# Designing a nanobody against a Sphingomonas YCII-related domain-containing protein

Target sequence: MRNYFCKYIPPRPDFMDTLTAEEAGLLMDQRAWQSDLFSRNVIVACGPVLDPTGSYGMAIYSIPESHDIAAITVLDPMVQAKIGHYEHFPLLELTACSGSHAAI

Starting nanobody, with both chains numbered sequentially: QVQLVESGGGLVQPGGSLRLSCVDSRSILSTRDSNWYRQAPGKERELVAALSDKGRTGYADSVKGRFTISRDNAKNTVYLQMRDLKPEDTAVYYCNLINLEKNGDSPWGQGTQVTVSS

All structures, and all gains or losses in binding, are computed rather than measured.

## Variant 1

Problem: Can I order the nanobody with S52P, Y59I and N103S without worrying about losing binding?

Solution: No, predicted binding drops sharply from the starting design. CDR2 residues S52 and Y59 only graze target L75 and V74, while N103 in CDR3 rests on target P64. The variant has no reliable pose, leaving the cause unclear.

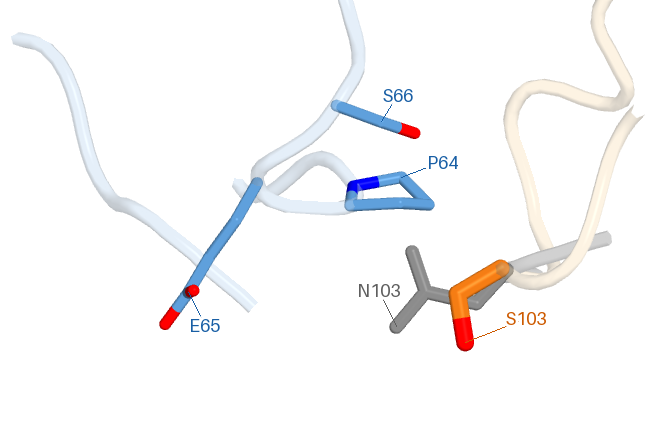
N103S near target P64, E65 and S66, with the old side chain gray, the new one orange and target residues blue. Throughout, dashed lines are the polar contacts of just the one model drawn; the discussion ignores those that don't recur across predictions.

## Variant 2

Problem: Do G58F, L100Y and K102D make the binder stick better?

Solution: No, predicted binding is far worse, with no dependable pose. Binder G58 lies near target V74, L75 and Q80, L100 packs against target V42 and I72, and K102 skims target P64. The added rings may crowd these surfaces.

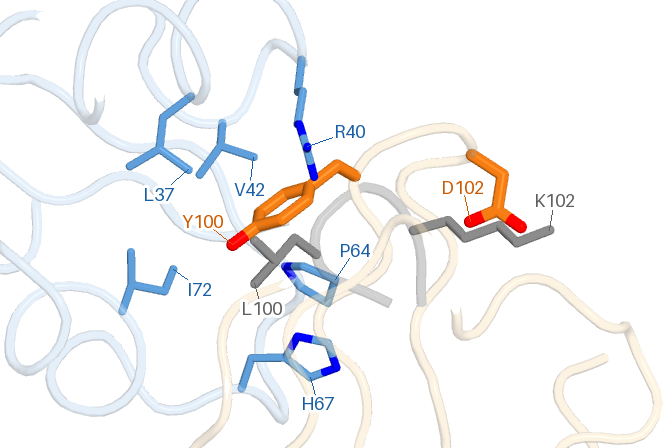
L100Y and K102D near target V42, P64 and I72.

## Variant 3

Problem: Do S52R, I98M and E101R strengthen, weaken or preserve binding?

Solution: They greatly weaken it, by this estimate, and no convincing pose emerges. Binder I98 originally packs on target H67, and E101 forms a salt bridge with target R40. Reversing that charge plausibly turns attraction into repulsion.

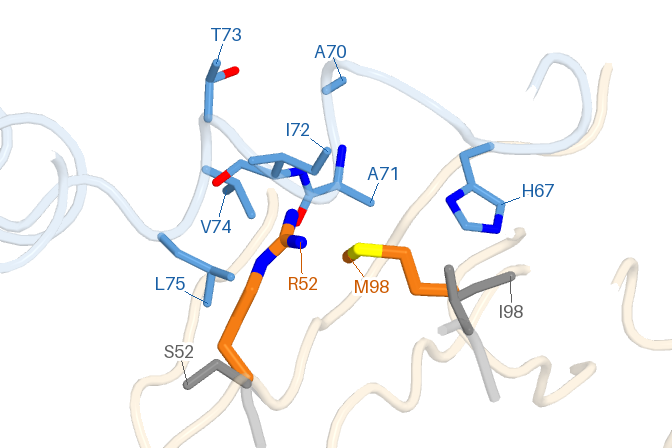
I98M and S52R, laid onto the earlier pose, near target H67 and L75.

## Variant 4

Problem: Is binding preserved with Y59T, I98L and E101D?

Solution: No, predicted binding falls. Binder T59 gains a backbone hydrogen bond to target Q80, and L98 adds packing on target P64. However, the shorter D101 loses the salt bridge to target R40, suggesting that reach matters alongside charge. Framework Y37 also loses its hydrogen bond to target D68.

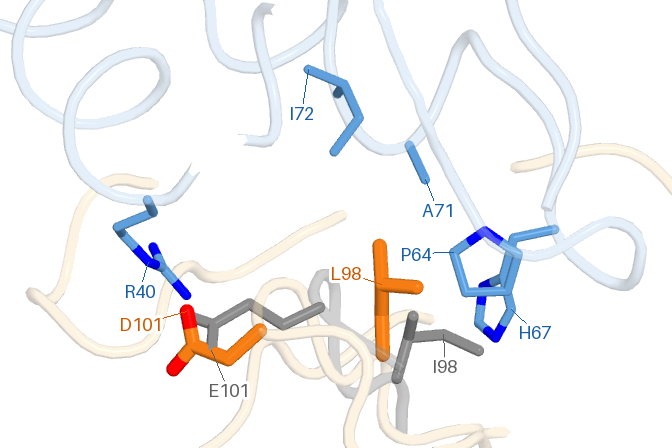
I98L and E101D near target R40, P64 and H67.

## Variant 5

Problem: Can I safely order N35F with G58R?

Solution: No, binding likely drops steeply, and the pose is uncertain. N35 in CDR1 grazes target A71, and binder G58 grazes target V74 and L75. This helical surface may lack room for such large replacements.

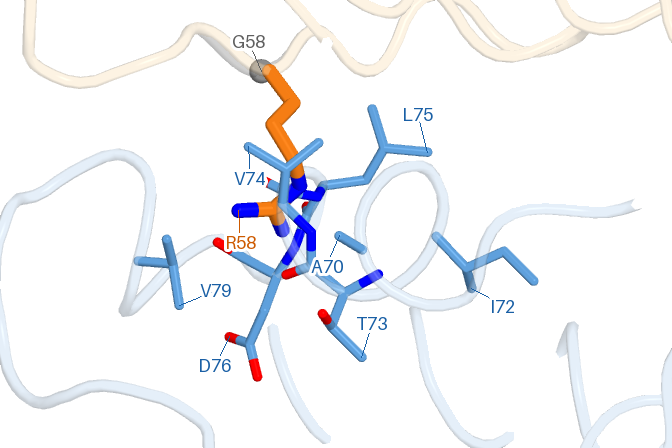
G58R, laid onto the earlier pose, near target V74 and L75.

## Variant 6

Problem: Do L100N and E101D help the binder stick?

Solution: No, predicted binding is much worse, without a trustworthy pose. Polar asparagine probably suits target V42 and I72 poorly, and aspartate may again fall short of target R40.

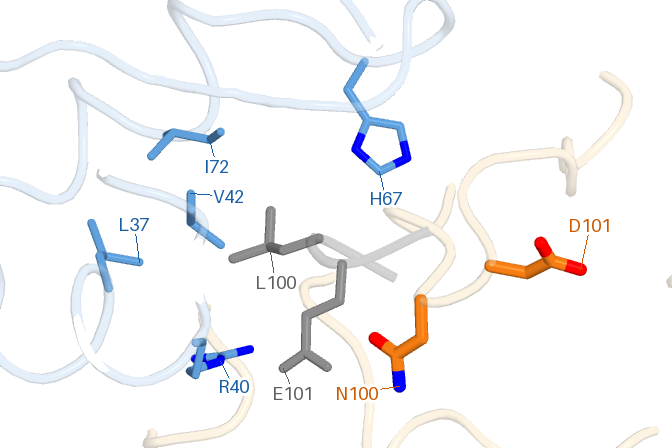
L100N and E101D, laid onto the earlier pose, near target R40, V42 and I72.

## Variant 7

Problem: What is your best estimate for Y59L, L100I and N103S?

Solution: They strengthen predicted binding, giving the best design so far. Binder L59 gains a backbone hydrogen bond to target Q80, I100 keeps hydrophobic contact with target V42, and S103 loosens its contact with target P64. These contacts do not fully explain the gain, since variant 4 makes that hydrogen bond too.

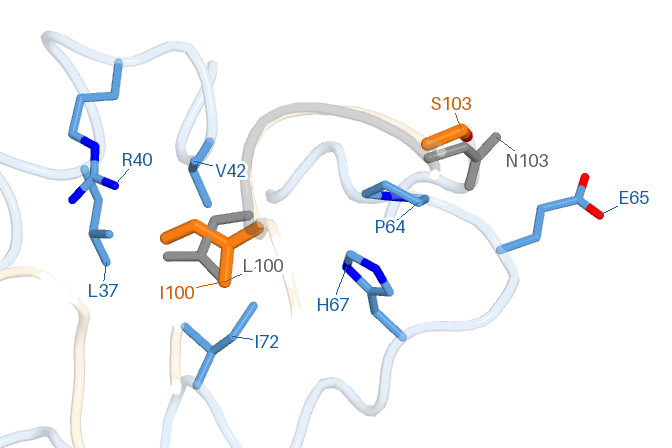
L100I and N103S near target V42, P64 and I72.

## Variant 8

Problem: Does binding survive S103E and S106N?

Solution: It is predicted to improve, and both mutations carry forward. The two CDR3 serines hardly reach the target. Now E103 packs on target P64 and hydrogen-bonds to the E65 backbone, while binder N106 hydrogen-bonds to target S66. Longer polar side chains appear to suit this loop.

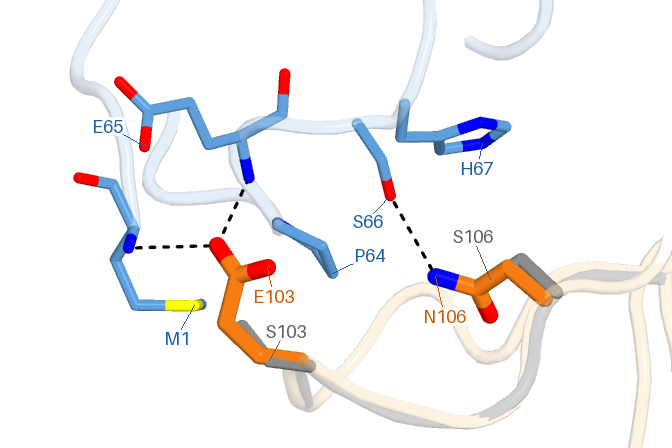
S103E and S106N near target P64, E65 and S66.

## Variant 9

Problem: Can I order I98Y with I100S without losing binding?

Solution: No, expect a large drop from variant 8. Binder Y98 adds packing on target P64, but small, polar S100 gives up isoleucine's packing on target R40 and V42. The salt bridge from binder E101 to target R40 also disappears, so position 100 may help support its neighbor.

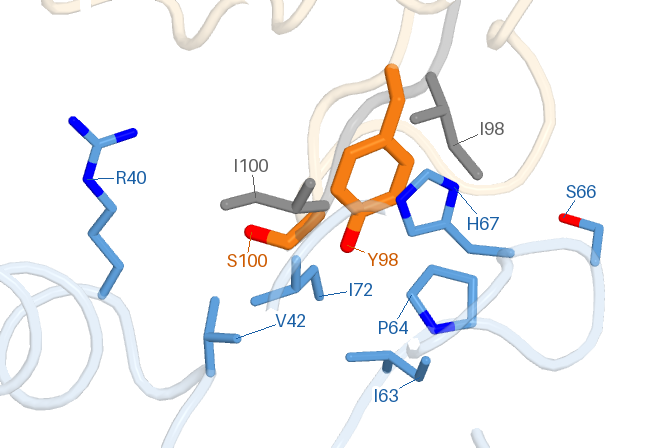
I100S and I98Y near target R40, V42 and H67.

## Variant 10

Problem: Do R32Y, N35V and I98K make the binder stick better?

Solution: Yes, predicted binding improves, giving the best design so far. Binder V35 packs on target A71, which asparagine only grazes. Binder K98 retains packing on target H67, adds D68 and hydrogen-bonds to the S66 backbone. Binder D33 also gains a hydrogen bond to target H67. Position 32 makes no lasting contact either way, and individual contributions remain unresolved.

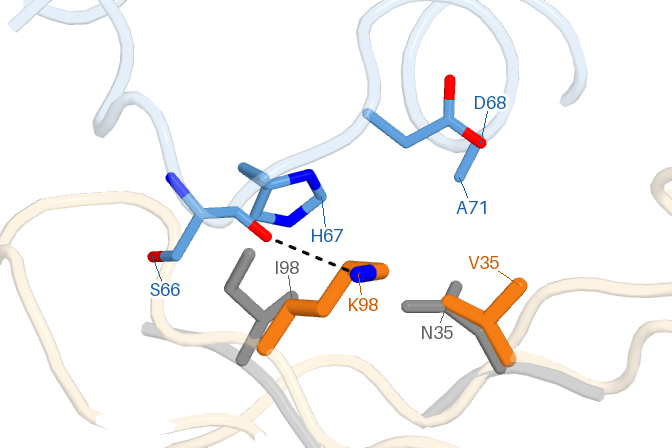
I98K and N35V near target S66, H67, D68 and A71.

## Variant 11

Problem: Do K98M, N99R and E103D strengthen, weaken or preserve binding?

Solution: They weaken it relative to variant 10, by this estimate. Binder M98 loses the hydrogen bond to target S66, and the shorter D103 loses those to the target M1 and E65 backbones, which may explain the decline. Binder position 99 stays marginal to the interface.

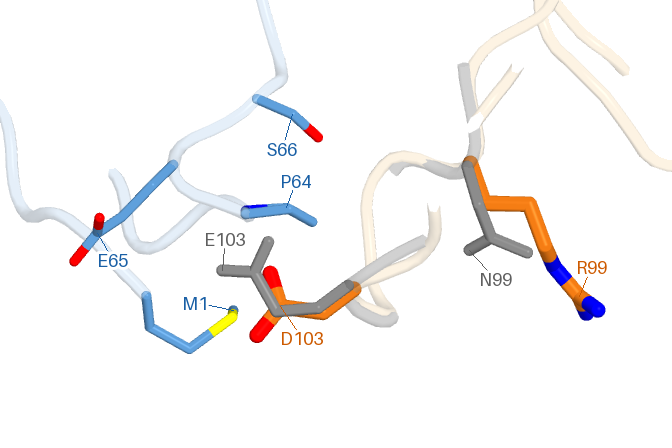
E103D and N99R near target M1, P64 and E65.

## Variant 12

Problem: Is binding preserved with D33E, G58P and K98L?

Solution: No, predicted binding falls heavily, with no reliable pose. Leucine cannot replace the side-chain hydrogen bond from binder K98 to target S66. Lengthening binder D33 may disturb its bond to target H67, and proline may distort CDR2.

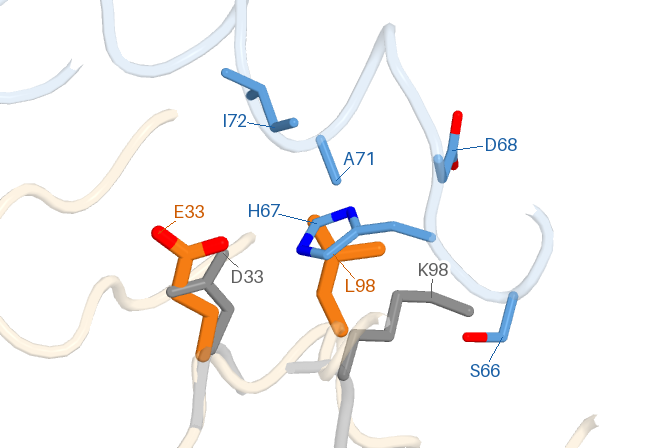
K98L and D33E, laid onto the earlier pose, near target S66, H67 and D68.

## Variant 13

Problem: Can I safely order G58A, L59M and G104A?

Solution: No, binding likely drops. Binder A58 adds packing on target V74, L75 and Q80, but M59 loses the backbone bond to Q80, and contacts with target A70 and A71 thin out. Even a methyl group may shift the fit here. Binder position 104 still just brushes target S66.

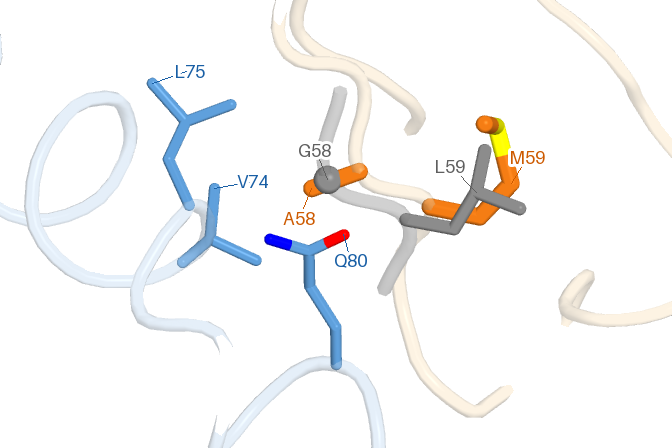
G58A and L59M near target V74, L75 and Q80.

## Variant 14

Problem: Do A50Y, S52G and N99E help the binder stick?

Solution: No, predicted binding is far worse, and no dependable pose appears. Binder A50 sits against target A71, where tyrosine may not fit. Binder S52 and N99 contribute little direct contact beforehand.

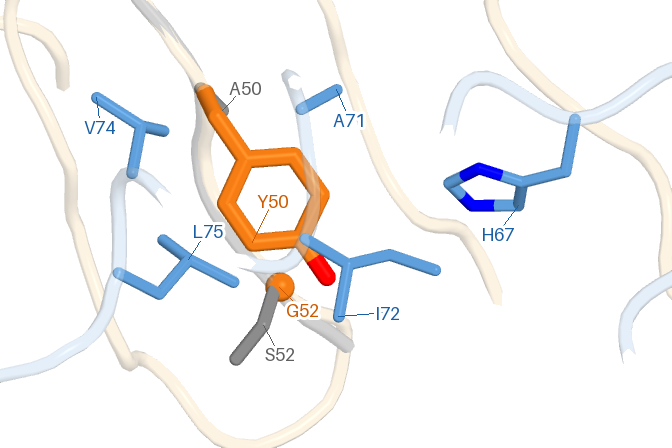
A50Y and S52G, laid onto the earlier pose, near target A71 and L75.

## Variant 15

Problem: What is your best estimate for T57A, K98F and E103L?

Solution: They greatly weaken predicted binding. Binder F98 and L103 still pack but lose the hydrogen bonds to the target M1, E65 and S66 backbones. Binder D33 and Y37 lose their hydrogen bonds too, while position 57 remains peripheral. Packing alone seems insufficient along this loop.

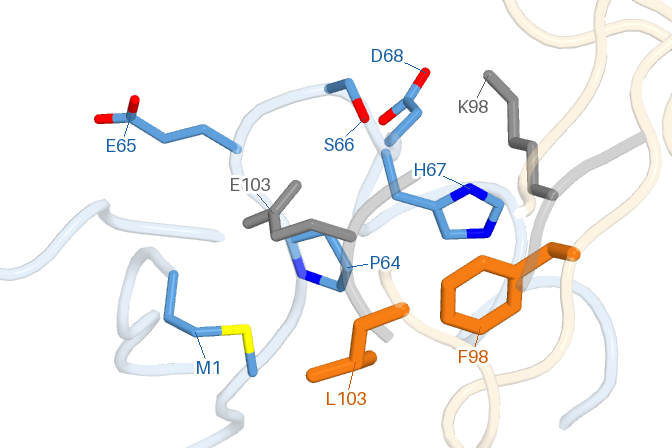
E103L and K98F near target M1, E65, S66 and H67.

## Variant 16

Problem: Does binding survive I100E and E101F?

Solution: It is predicted to fall sharply. The salt bridge to target R40 moves from binder position 101 to 100, but packing on target H67 and I72 is lost there. Binder R56 also loses its salt bridge to target D29. The hydrophobic and acidic roles appear not to be interchangeable.

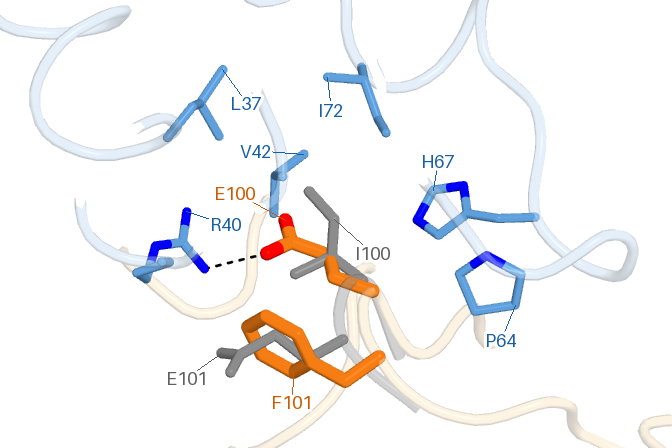
I100E and E101F near target R40, V42 and I72.

## Variant 17

Problem: Can I order K98M with N106S without losing binding?

Solution: Yes, predicted binding holds about steady, though variant 10 remains the best design so far. Both positions lose hydrogen bonds to target S66, while binder M98 keeps packing on target H67 and D68. Those bonds seem dispensable, suggesting that variant 11 suffers more from N99R or E103D.

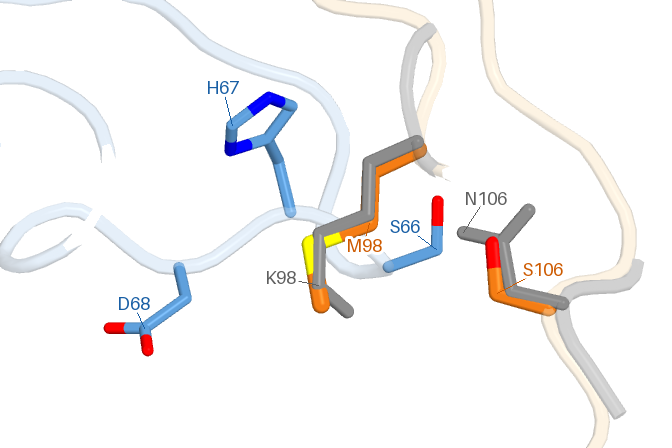
K98M and N106S near target S66, H67 and D68.

## Variant 18

Problem: Do K54R and G58N make the binder stick better?

Solution: No, predicted binding is much worse. Binder R54 gains a salt bridge to target D36 but approaches the like-charged R40. Binder N58 hydrogen-bonds to the target V74 backbone, yet binder L47 and A50 lose packing on that helix. The new contacts may displace better ones.

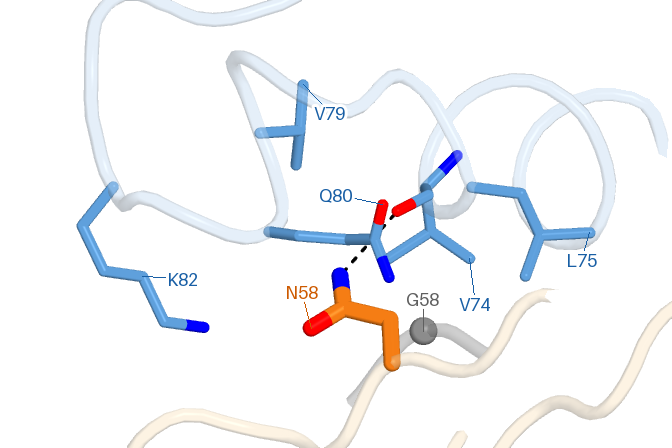
G58N near target V74, L75 and Q80.

## Variant 19

Problem: Do R56Y, N99R and G104N strengthen, weaken or preserve binding?

Solution: They weaken it greatly, by this estimate. Binder Y56 keeps packing on target W33 and adds L75 and P77, but forfeits the salt bridge to D29, a plausible cost. Binder D33 loses target H67, while positions 99 and 104 offer little contact.

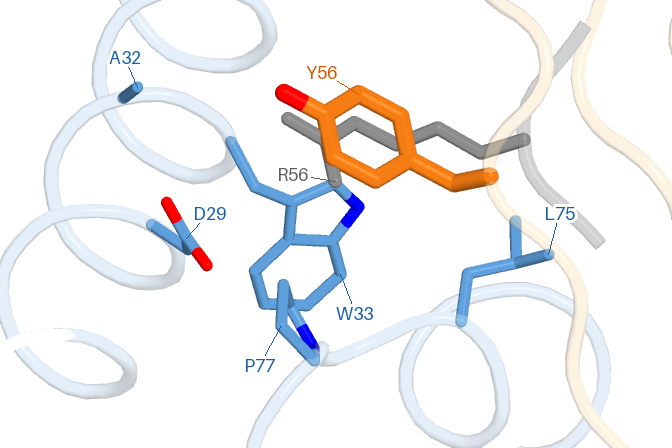
R56Y near target D29, W33, L75 and P77.

## What this target wants

Variant 10 is the best overall, with a confidently modelled interface and far better predicted binding than the start. It carries R32Y, N35V, Y59L, I98K, L100I, N103E and S106N.

Final sequence: QVQLVESGGGLVQPGGSLRLSCVDSRSILSTYDSVWYRQAPGKERELVAALSDKGRTGLADSVKGRFTISRDNAKNTVYLQMRDLKPEDTAVYYCNLKNIEKEGDNPWGQGTQVTVSS

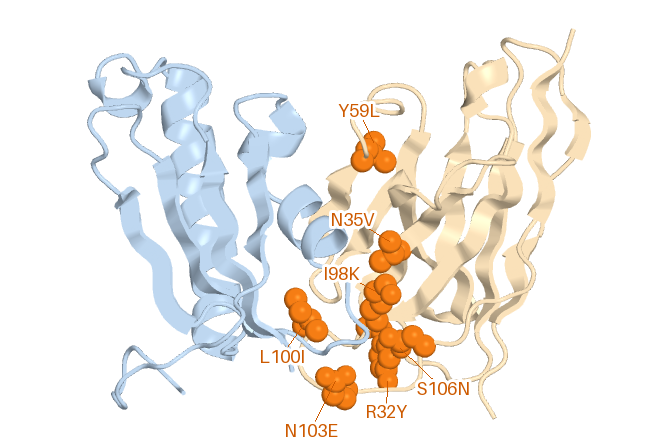
The final complex, with the target pale blue, the binder pale orange and changed side chains as orange spheres.

The predictions favor compact hydrophobic side chains at binder V35, L47 and A50 against target A70, A71 and V74, and leucine or isoleucine at binder position 100 against target V42 and I72. They retain salt bridges from binder D53 and E101 to target R40, and from binder R56 to target D29.

Along the target's P64 to D68 loop, they favor hydrogen bonds from binder D33, Y37 and E103, plus a long, flexible lysine or methionine at binder position 98. Binder L59 and K64 hold the region from target V79 to K82.

Although mutations are always tested together, the predictions argue against replacing binder G58, adding rings at positions 35, 50 or 98, making position 100 polar or aromatic, and shortening or removing the glutamates at 101 and 103.